The chemical problem at this site is to cover an extended surface that mixes nonpolar and aromatic side chains with arginines and lysines, while leaving no buried charge without a partner. The target is a BTB domain-containing protein from Didymosphaeriaceae, possibly just one domain of it, and the binder is an 86-residue minibinder. All structures here are predicted, and each reported effect rests on a computed rating of the interface, not on a measurement.

Target sequence: MTFTASLDNNPLRQLTKNGRRALRLGPTFDVVIDKRMIAKEIPKRAAMAISKVFNEMLTKHQRYTTFMLNDYEVSKDWVFIIIDFIIGNVKVNNTFALRNKEKTFPQEVALYRHAVHQFGMEHHAGAMRATLLGCLNKDIHMPTNASLDELVTLPDTDPLYNFYLAMKDWKKEREARKANQREVQRQADFERNFPTLK

Starting design: MSDLLDKMVELIEEIKIQIENIDNDPSFSKEEKKEYKKTFKNFLKMVKYIIKDYDEDGVKSNDEAFQRLKAAYEELKEIFDSSTFV

Here is the predicted structure of the unmutated complex.
Amino acid sequence: MTFTASLDNNPLRQLTKNGRRALRLGPTFDVVIDKRMIAKEIPKRAAMAISKVFNEMLTKHQRYTTFMLNDYEVSKDWVFIIIDFIIGNVKVNNTFALRNKEKTFPQEVALYRHAVHQFGMEHHAGAMRATLLGCLNKDIHMPTNASLDELVTLPDTDPLYNFYLAMKDWKKEREARKANQREVQRQADFERNFPTLK
Amino acid sequence: MSDLLDKMVELIEEIKIQIENIDNDPSFSKEEKKEYKKTFKNFLKMVKYIIKDYDEDGVKSNDEAFQRLKAAYEELKEIFDSSTFV
Repeated sequence: MTFTASLDNNPLRQLTKNGRRALRLGPTFDVVIDKRMIAKEIPKRAAMAISKVFNEMLTKHQRYTTFMLNDYEVSKDWVFIIIDFIIGNVKVNNTFALRNKEKTFPQEVALYRHAVHQFGMEHHAGAMRATLLGCLNKDIHMPTNASLDELVTLPDTDPLYNFYLAMKDWKKEREARKANQREVQRQADFERNFPTLK
Repeated sequence: MSDLLDKMVELIEEIKIQIENIDNDPSFSKEEKKEYKKTFKNFLKMVKYIIKDYDEDGVKSNDEAFQRLKAAYEELKEIFDSSTFV
């Protein structure tokens, strides 16, 4: 369902500078992908404030020191960026929106999918969604095969994917309208040039 | 067809929120804000294109979702034109 617009409910914006700094205090945890340690000493409070998935898991398993991820569901490169966002935003940068400069459309879709659908960080992904929407609308040609491969990994309920499908349907409908108009005009031109005689 | 129009209105509301969020976030550089402005302008152009396409064909003149889209478009355009979003 797509009607839940990203309201300005970003939990980091609602905190003072000292409140954000406090999120780095307290217990930490580690992240493992495919039996390999990829990040250590992640502040639990920061992760729980930013990620709904970390919040739910770490609330359910309060004594866990390790969060294990499946390599089939996530890519290490995007997990690194998400963890860096969690750590960096509660320290120094005051960055409230997850973003990745200078990457291709498929890479941005992949990061967006990880943030929103693997880690429940939709409150931090609005700028990425807006960027991706702008890119989809900039080019009237069909996306590249790599872009389509990433787009189809999104859940059926994702607003970006649903918008892409709606635009595709609209383009087909518009083509049909225009083809019909051309046929009507062609018939009118023929009748004008070859009127029925008496 | 109304599904696209409703989705576009939802996305316009999202972009209004993101303009405010980006304007209020000191971590965005001037260059980043300029890129977002260009991105949002491209989206506005697509909305305008769809509105013009339907207006020219006369197929949605009384459609309530279409009227909501036109109103949302004008609101976003006003915000964008008046923004100090640089």

The binder meets the target through two helices and the loop between them. Each trial mutates the best design so far and is compared with it.

Trial 1 changes leucine 4 to methionine in the first helix and tyrosine 36 to tryptophan in the second. Leu4 lies against target Phe163, Ala166, Met167 and Trp170, and Tyr36 against Ala127. The pair is predicted to be neutral and is not kept. Trp36 reaches more of the target, but Met4 retains only Ala166 and Trp170, and the shifted binder loses its Glu14 salt bridge to target Arg129. Gains and losses may cancel.

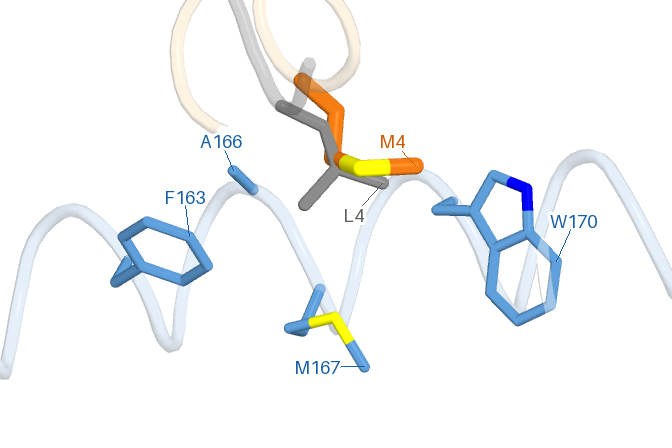
Leucine 4 to methionine beside target Phe163, Ala166, Met167 and Trp170, with the old side chain gray, the new one orange and target residues blue, as in every close-up. Each close-up shows one of several predicted models, with close polar atoms joined by dashes; the description keeps to bonds found in a majority of the models.

Trial 2 changes lysine 7 to leucine and glutamate 10 to aspartate in the first helix. Lys7 rests on target Asn162, Phe163 and Ala166, and Glu10 on Phe3. This design comes out ahead in the prediction, and both mutations are carried forward. Leu7 keeps Asn162 and Phe163, while Asp10 only grazes Phe3. Leucine may suit the aromatic neighbor, but neither mutation is tested alone.

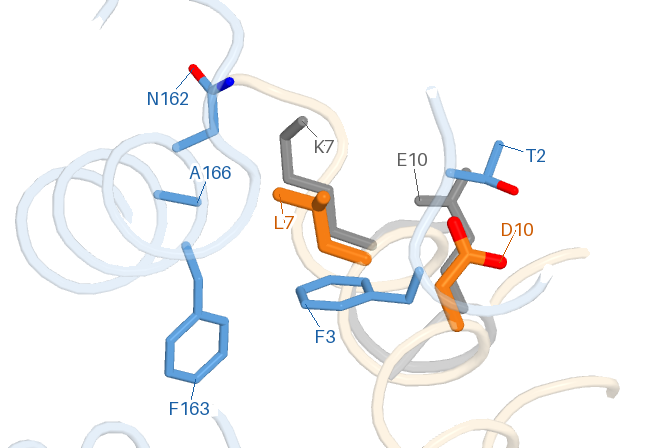
Lysine 7 to leucine and glutamate 10 to aspartate, with target Phe3, Asn162, Phe163 and Ala166.

Trial 3 changes methionine 1 to glutamine and tyrosine 54 to alanine. The terminal Met1 just brushes target Asp169, whereas Tyr54, in the second helix, hydrogen-bonds to Trp170 and lies against it and Arg177. The result is a large predicted loss. Neither new residue holds a contact, and the binder sits differently. Removing the ring is a plausible cost, though position 1 may also contribute.

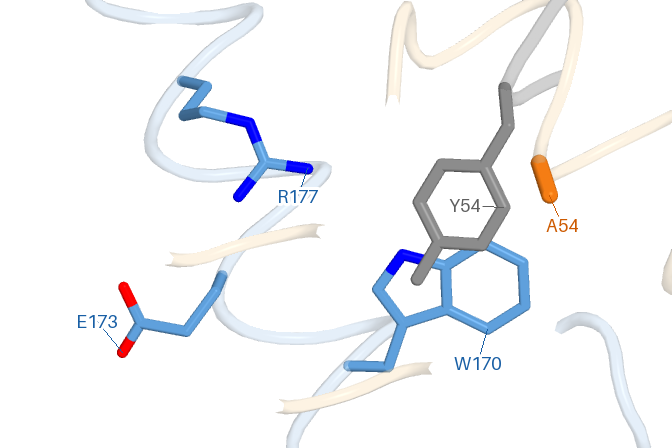
Tyrosine 54 to alanine, with target Trp170, Glu173 and Arg177.

Trial 4 changes aspartate 25 to glycine and phenylalanine 28 to methionine in the connecting loop. Asp25 hydrogen-bonds to the backbone of target Phe96, and Phe28 leans on Ala97 and Arg99. The variant falls behind in the prediction. Both positions lose steady contact, suggesting that a more flexible loop without its ring holds this edge less well.

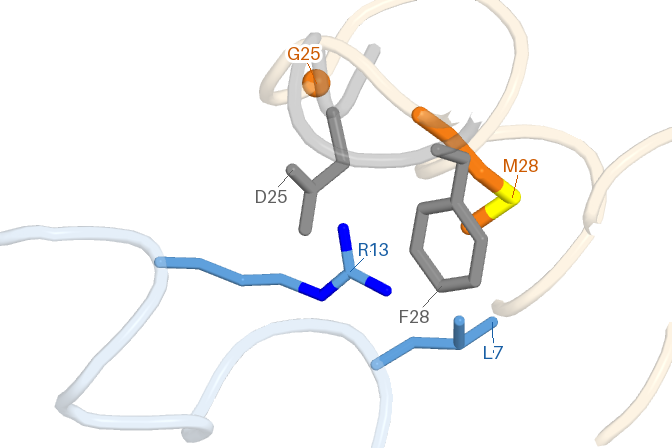
Aspartate 25 to glycine and phenylalanine 28 to methionine near target Leu7 and Arg13, with the old binder laid onto the new pose.

Trial 5 changes leucine 7 to arginine and leucine 11 to phenylalanine in the first helix. Binder Leu7 touches target Asn162 and Phe163, and Leu11 touches Phe3, Leu133 and Phe163. The prediction is essentially unchanged, so neither is adopted. Arg7 forms a salt bridge with target Asp169, and Phe11 reaches Pro159 and Leu160. The binder shifts, however, and its Leu4 leaves target Phe163 and Met167, which may offset the additions.

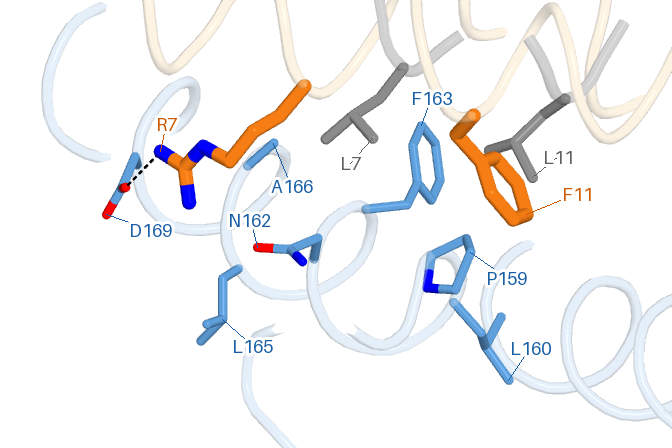
Leucine 7 to arginine and leucine 11 to phenylalanine, with target Pro159, Leu160, Phe163 and Asp169.

Trial 6 changes asparagine 21 to tryptophan, late in the first helix, where Asn21 sits against target Arg13. The mutation is predicted to be strongly deleterious. No reliable binding arrangement emerges, so contacts cannot explain it, though an indole may be too bulky here.

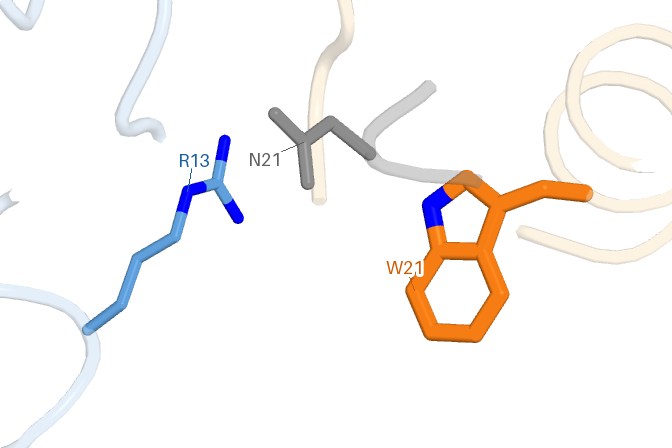
Asparagine 21 to tryptophan beside target Arg13, with the variant laid onto the earlier design's pose.

Trial 7 changes isoleucine 50 to glutamate and aspartate 57 to methionine in the second helix. Ile50 covers target Met167 and Trp170, while Asp57 forms salt bridges with Arg177 and Lys178 and a hydrogen bond with Gln181. Together they are predicted to destabilize the complex greatly. Glu50 finds polar partners in target Trp170 and Arg174, but Met57 merely touches Arg177, and binder Tyr49 and Asp53 stop packing against Trp170. The new salt bridge probably cannot repay the lost ion pairs and nonpolar cover.

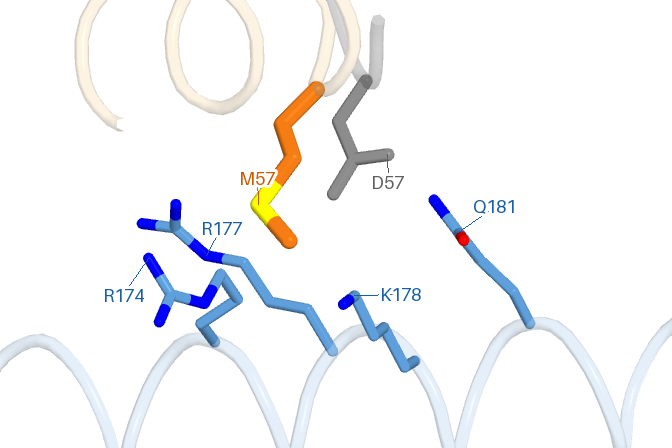
Aspartate 57 to methionine, with target Arg174, Arg177, Lys178 and Gln181.

Trial 8 changes methionine 1 to serine and phenylalanine 28 to leucine. Met1 grazes target Asp169, and the loop's Phe28 lies on Ala97 and Arg99. This design comes out far behind in the prediction. The binder docks differently, with Ser1 holding no contact and Leu28 only skimming target Arg13. Either mutation could be responsible.

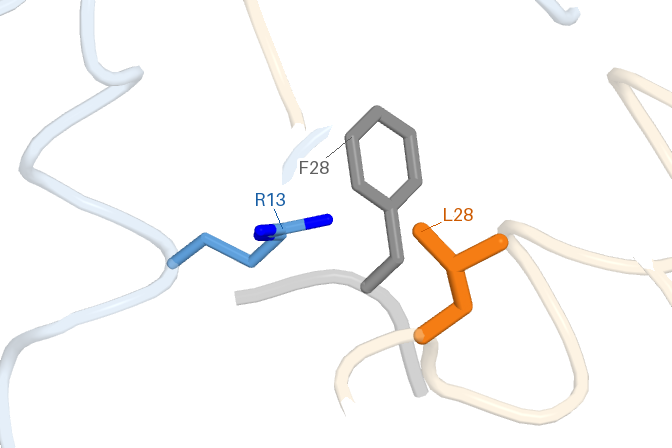
Phenylalanine 28 to leucine near target Arg13, with the old binder laid onto the new pose.

Trial 9 changes methionine 1 to tyrosine and aspartate 57 to tyrosine. Met1 has its faint contact with target Asp169, and Asp57 engages Arg177, Lys178 and Gln181. A large predicted loss follows, and the binder cannot be placed with confidence. Tyrosine cannot replace the charge of Asp57, but the accompanying mutation leaves the cause open.

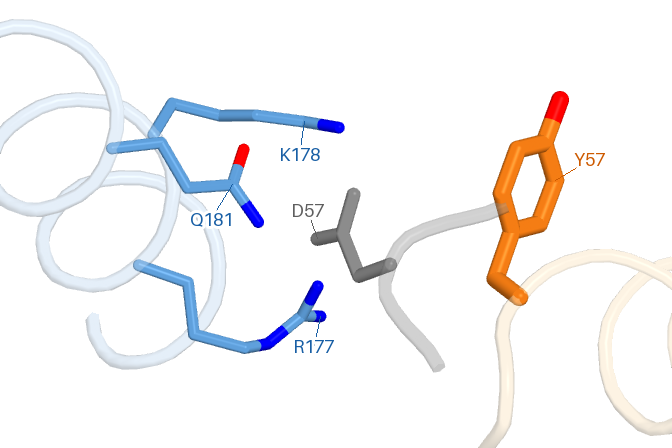
Aspartate 57 to tyrosine near target Arg177, Lys178 and Gln181, with the variant laid onto the earlier design's pose.

Trial 10 changes tyrosine 54 to arginine, at the position that touches target Trp170 and Arg177 and hydrogen-bonds to the former. By itself, this is predicted to destabilize the complex severely. No dependable pose remains. The likely trouble is that an aromatic contact gives way to a positive charge beside Arg177.

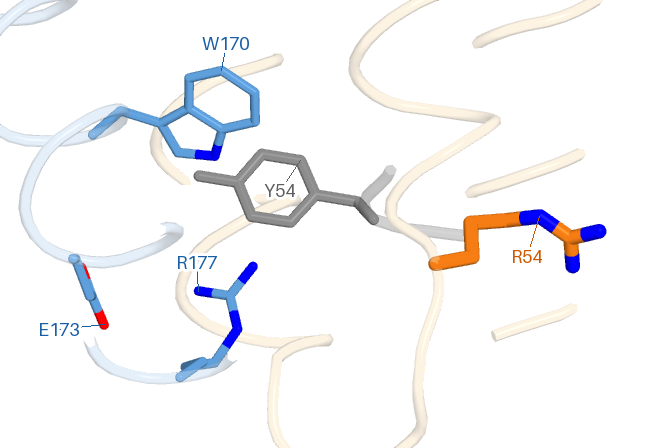
Tyrosine 54 to arginine, with target Trp170, Glu173 and Arg177.

Trial 11 changes methionine 1 to serine alone, where Met1 scarcely meets target Asp169. The variant comes out far behind in the prediction. Ser1 has no steady partner and the binder takes a different pose, an effect that so faint an original contact does not explain. Trials 3, 8 and 9 also replace Met1, so their losses cannot safely be assigned to the other mutations.

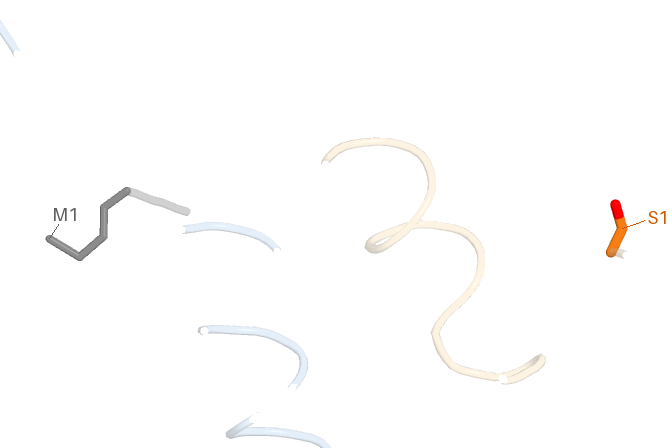
Methionine 1 to serine, with the old binder laid onto the new pose and no target residue close enough to draw.

Trial 12 changes aspartate 25 to leucine in the loop and threonine 39 to isoleucine in the second helix. Asp25 hydrogen-bonds to the backbone of target Phe96, and Thr39 lightly touches Ala130, Thr131 and Gly134. The predicted effect is neutral, and the pair is set aside. Leu25 only brushes target Arg13 and Gln14, while Ile39 settles on Ala130. The Asp25 hydrogen bond seems dispensable, or else the added packing compensates.

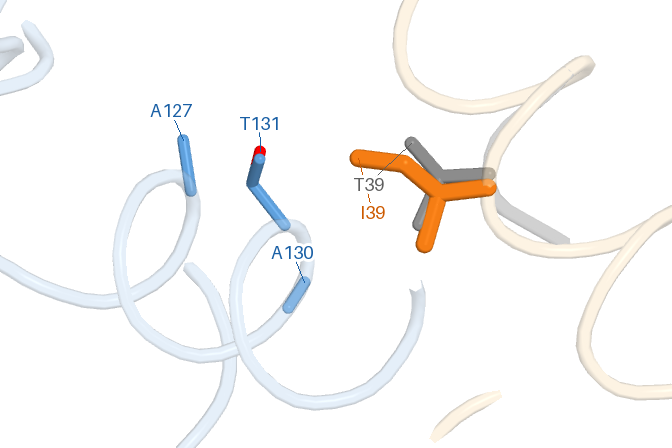
Threonine 39 to isoleucine near target Ala127, Ala130 and Thr131, with the old binder laid onto the new pose.

Trial 13 changes glutamate 13 to serine, glutamine 18 to tyrosine, aspartate 25 to serine and isoleucine 50 to leucine. Glu13 has no steady partner, Gln18 meets target Gly126 and the Ala127 backbone, Asp25 bonds to the Phe96 backbone, and Ile50 covers Met167 and Trp170. The set is predicted to be strongly deleterious. The binder shifts, Tyr18 turns to target Thr4, Leu7 and Asp8, and neither serine holds a contact. Binder Leu50 and Met46 both lose target Met167, so poorer nonpolar packing may contribute.

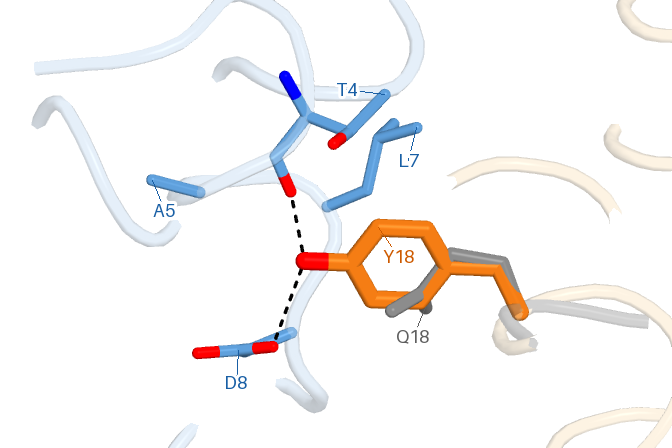
Glutamine 18 to tyrosine near target Thr4, Leu7 and Asp8, with the old binder laid onto the new pose.

Trial 14 changes threonine 39 to histidine, where Thr39 makes only light contact with target Ala130, Thr131 and Gly134. This single mutation is a predicted gain and joins the best design so far. His39 rests against target Thr131. Binder Glu32 gains a salt bridge to target Lys101, and the hydrogen bond to Trp170 passes from binder Tyr54 to Asp53. A larger, polar ring may fill the space beside Thr131 better.

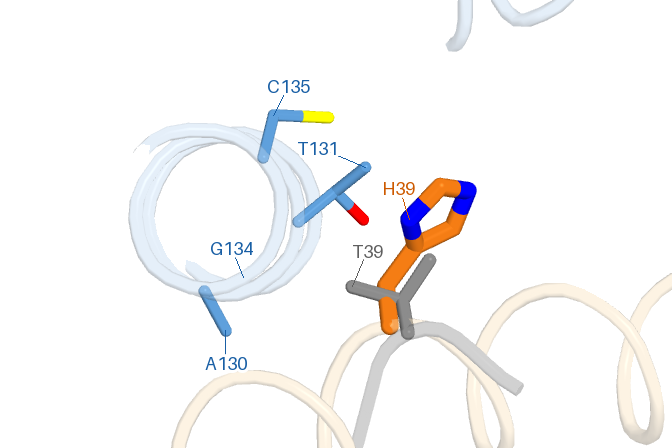
Threonine 39 to histidine, with target Ala130, Thr131, Gly134 and Cys135.

Trial 15 changes glutamate 20 to threonine, glutamate 32 to tyrosine, glutamate 35 to serine and tyrosine 54 to arginine. Glu20 and Glu35 lack steady partners, Glu32 pairs with target Arg99 and Lys101, and Tyr54 lies on Trp170 and Arg177. The prediction puts this variant far behind, with no trustworthy pose. Arg54 alone did as much in trial 10, though removing three acids near a basic surface may add to the cost.

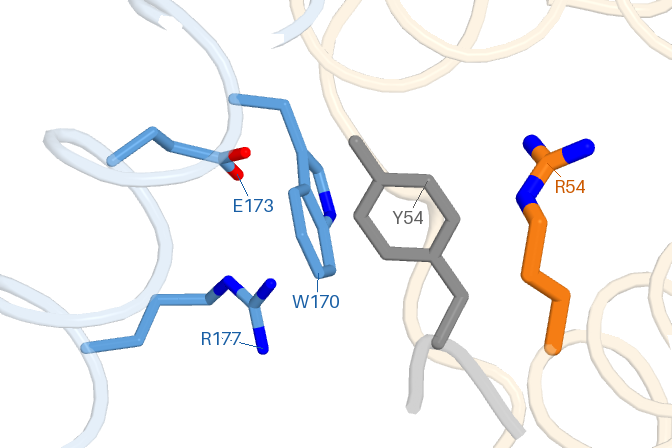
Tyrosine 54 to arginine near target Trp170, Glu173 and Arg177, with the variant laid onto the earlier design's pose.

Trial 16 changes isoleucine 50 to phenylalanine, where Ile50 fits against target Met167 and Trp170. The predicted loss is large. The binder has no well-defined placement, so the cause is uncertain, but this patch appears to need a particular shape as well as a nonpolar side chain.

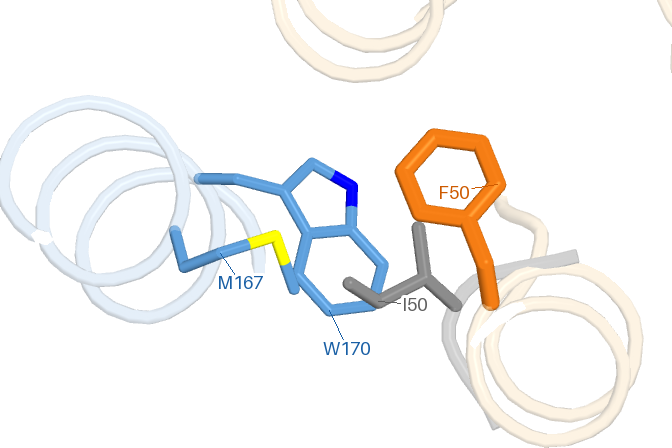
Isoleucine 50 to phenylalanine, with target Met167 and Trp170.

Trial 17 changes leucine 11 to alanine, proline 26 to glutamate, asparagine 42 to serine and lysine 45 to aspartate. Leu11 touches target Phe3, Leu133 and Phe163, the loop's Pro26 grazes Asn94, and in the second helix Asn42 rests on Gly134 while Lys45 has no steady partner. The combination is predicted to be beneficial, and all four are kept. Ala11 retains its three partners, and binder Ile15 now reaches target Ala130 and Leu133. Ser42 hydrogen-bonds to the Gly134 backbone and to Asn137, whereas Glu26 and Asp45 make only glancing contacts. Smaller side chains may let the helices sit closer, but no mutation is isolated.

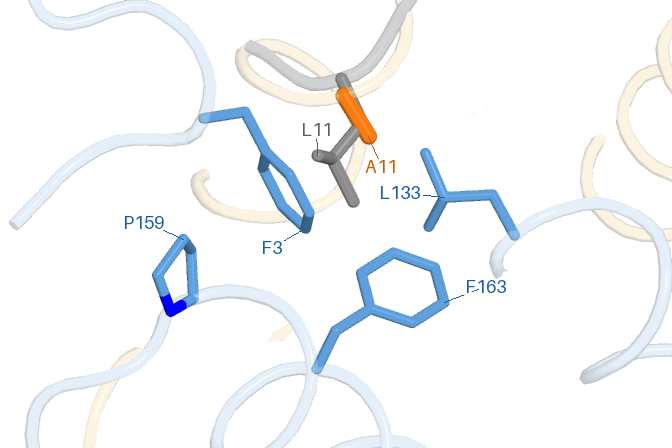
Leucine 11 to alanine, with target Phe3, Leu133, Pro159 and Phe163.

Trial 18 changes phenylalanine 28 to glutamine, tyrosine 36 to histidine, isoleucine 50 to methionine and tyrosine 54 to arginine. The old residues touch, respectively, target Ala97 and Arg99, Ala127, Met167 and Trp170, and Trp170 and Arg177. The variant comes out behind in the prediction. Gln28 and His36 make only faint contacts, Met50 keeps just Trp170, and Arg54 holds nothing steadily. Packing thins at all four positions, which probably explains the loss.

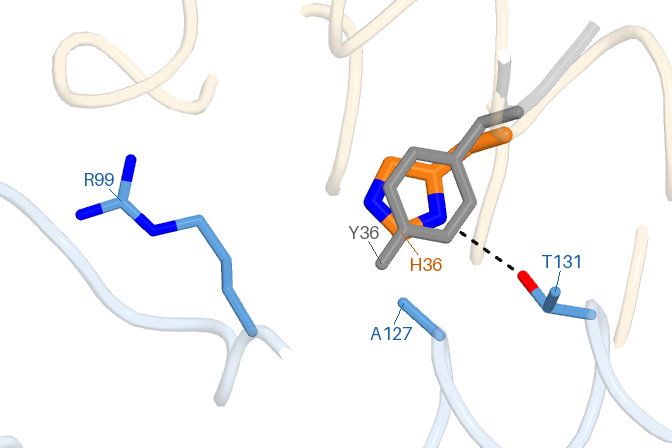
Tyrosine 36 to histidine, with target Arg99, Ala127 and Thr131.

The best design overall comes from trial 17. It carries Leu7, Asp10, Ala11, Glu26, His39, Ser42 and Asp45, has a confidently modelled interface, and comes out far ahead of the start in the prediction.

Final design: MSDLLDLMVDAIEEIKIQIENIDNDESFSKEEKKEYKKHFKSFLDMVKYIIKDYDEDGVKSNDEAFQRLKAAYEELKEIFDSSTFV

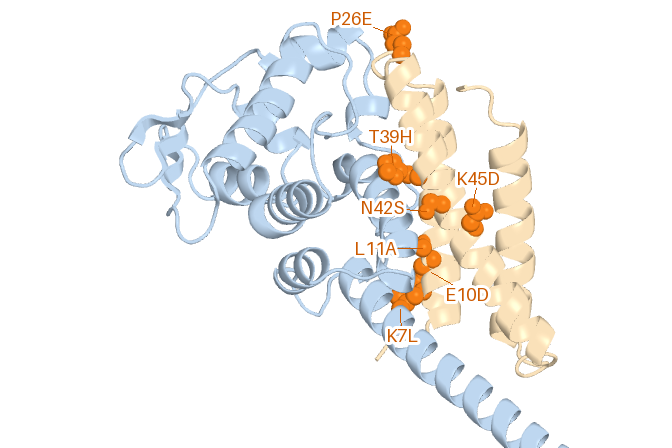
The whole final complex, with the target pale blue, the binder pale orange and side chains that differ from the start as orange spheres.

For this target, the predictions favor nonpolar packing bordered by acidic side chains. Binder Leu4, Met46, Tyr49, Ile50 and Tyr54 cover the patch around target Met167 and Trp170, with isoleucine preferred at 50 and tyrosine at 54. Binder Leu7, Ala11 and Ile15 continue the packing across target Phe163 and Leu133. Near target Thr131, Gly134 and Asn137, histidine is favored at binder position 39, and a small hydrogen-bonding serine at 42 belongs to a favorable set. Binder Asp53 and Asp57 meet the basic cluster of target Arg174, Arg177 and Lys178, while Glu14 pairs with Arg129 and Glu32 with Arg99. Phe28 in the binder's loop is worth retaining, although it is never mutated alone.

The predictions argue against arginine at binder position 54, phenylalanine at 50 and tryptophan at 21, and less directly against removing the charge at 57. They also favor leaving Met1 in place, for reasons the contacts do not reveal. Larger side chains that reach new partners bring no predicted advantage in the trials where the binder shifts and gives up existing contacts.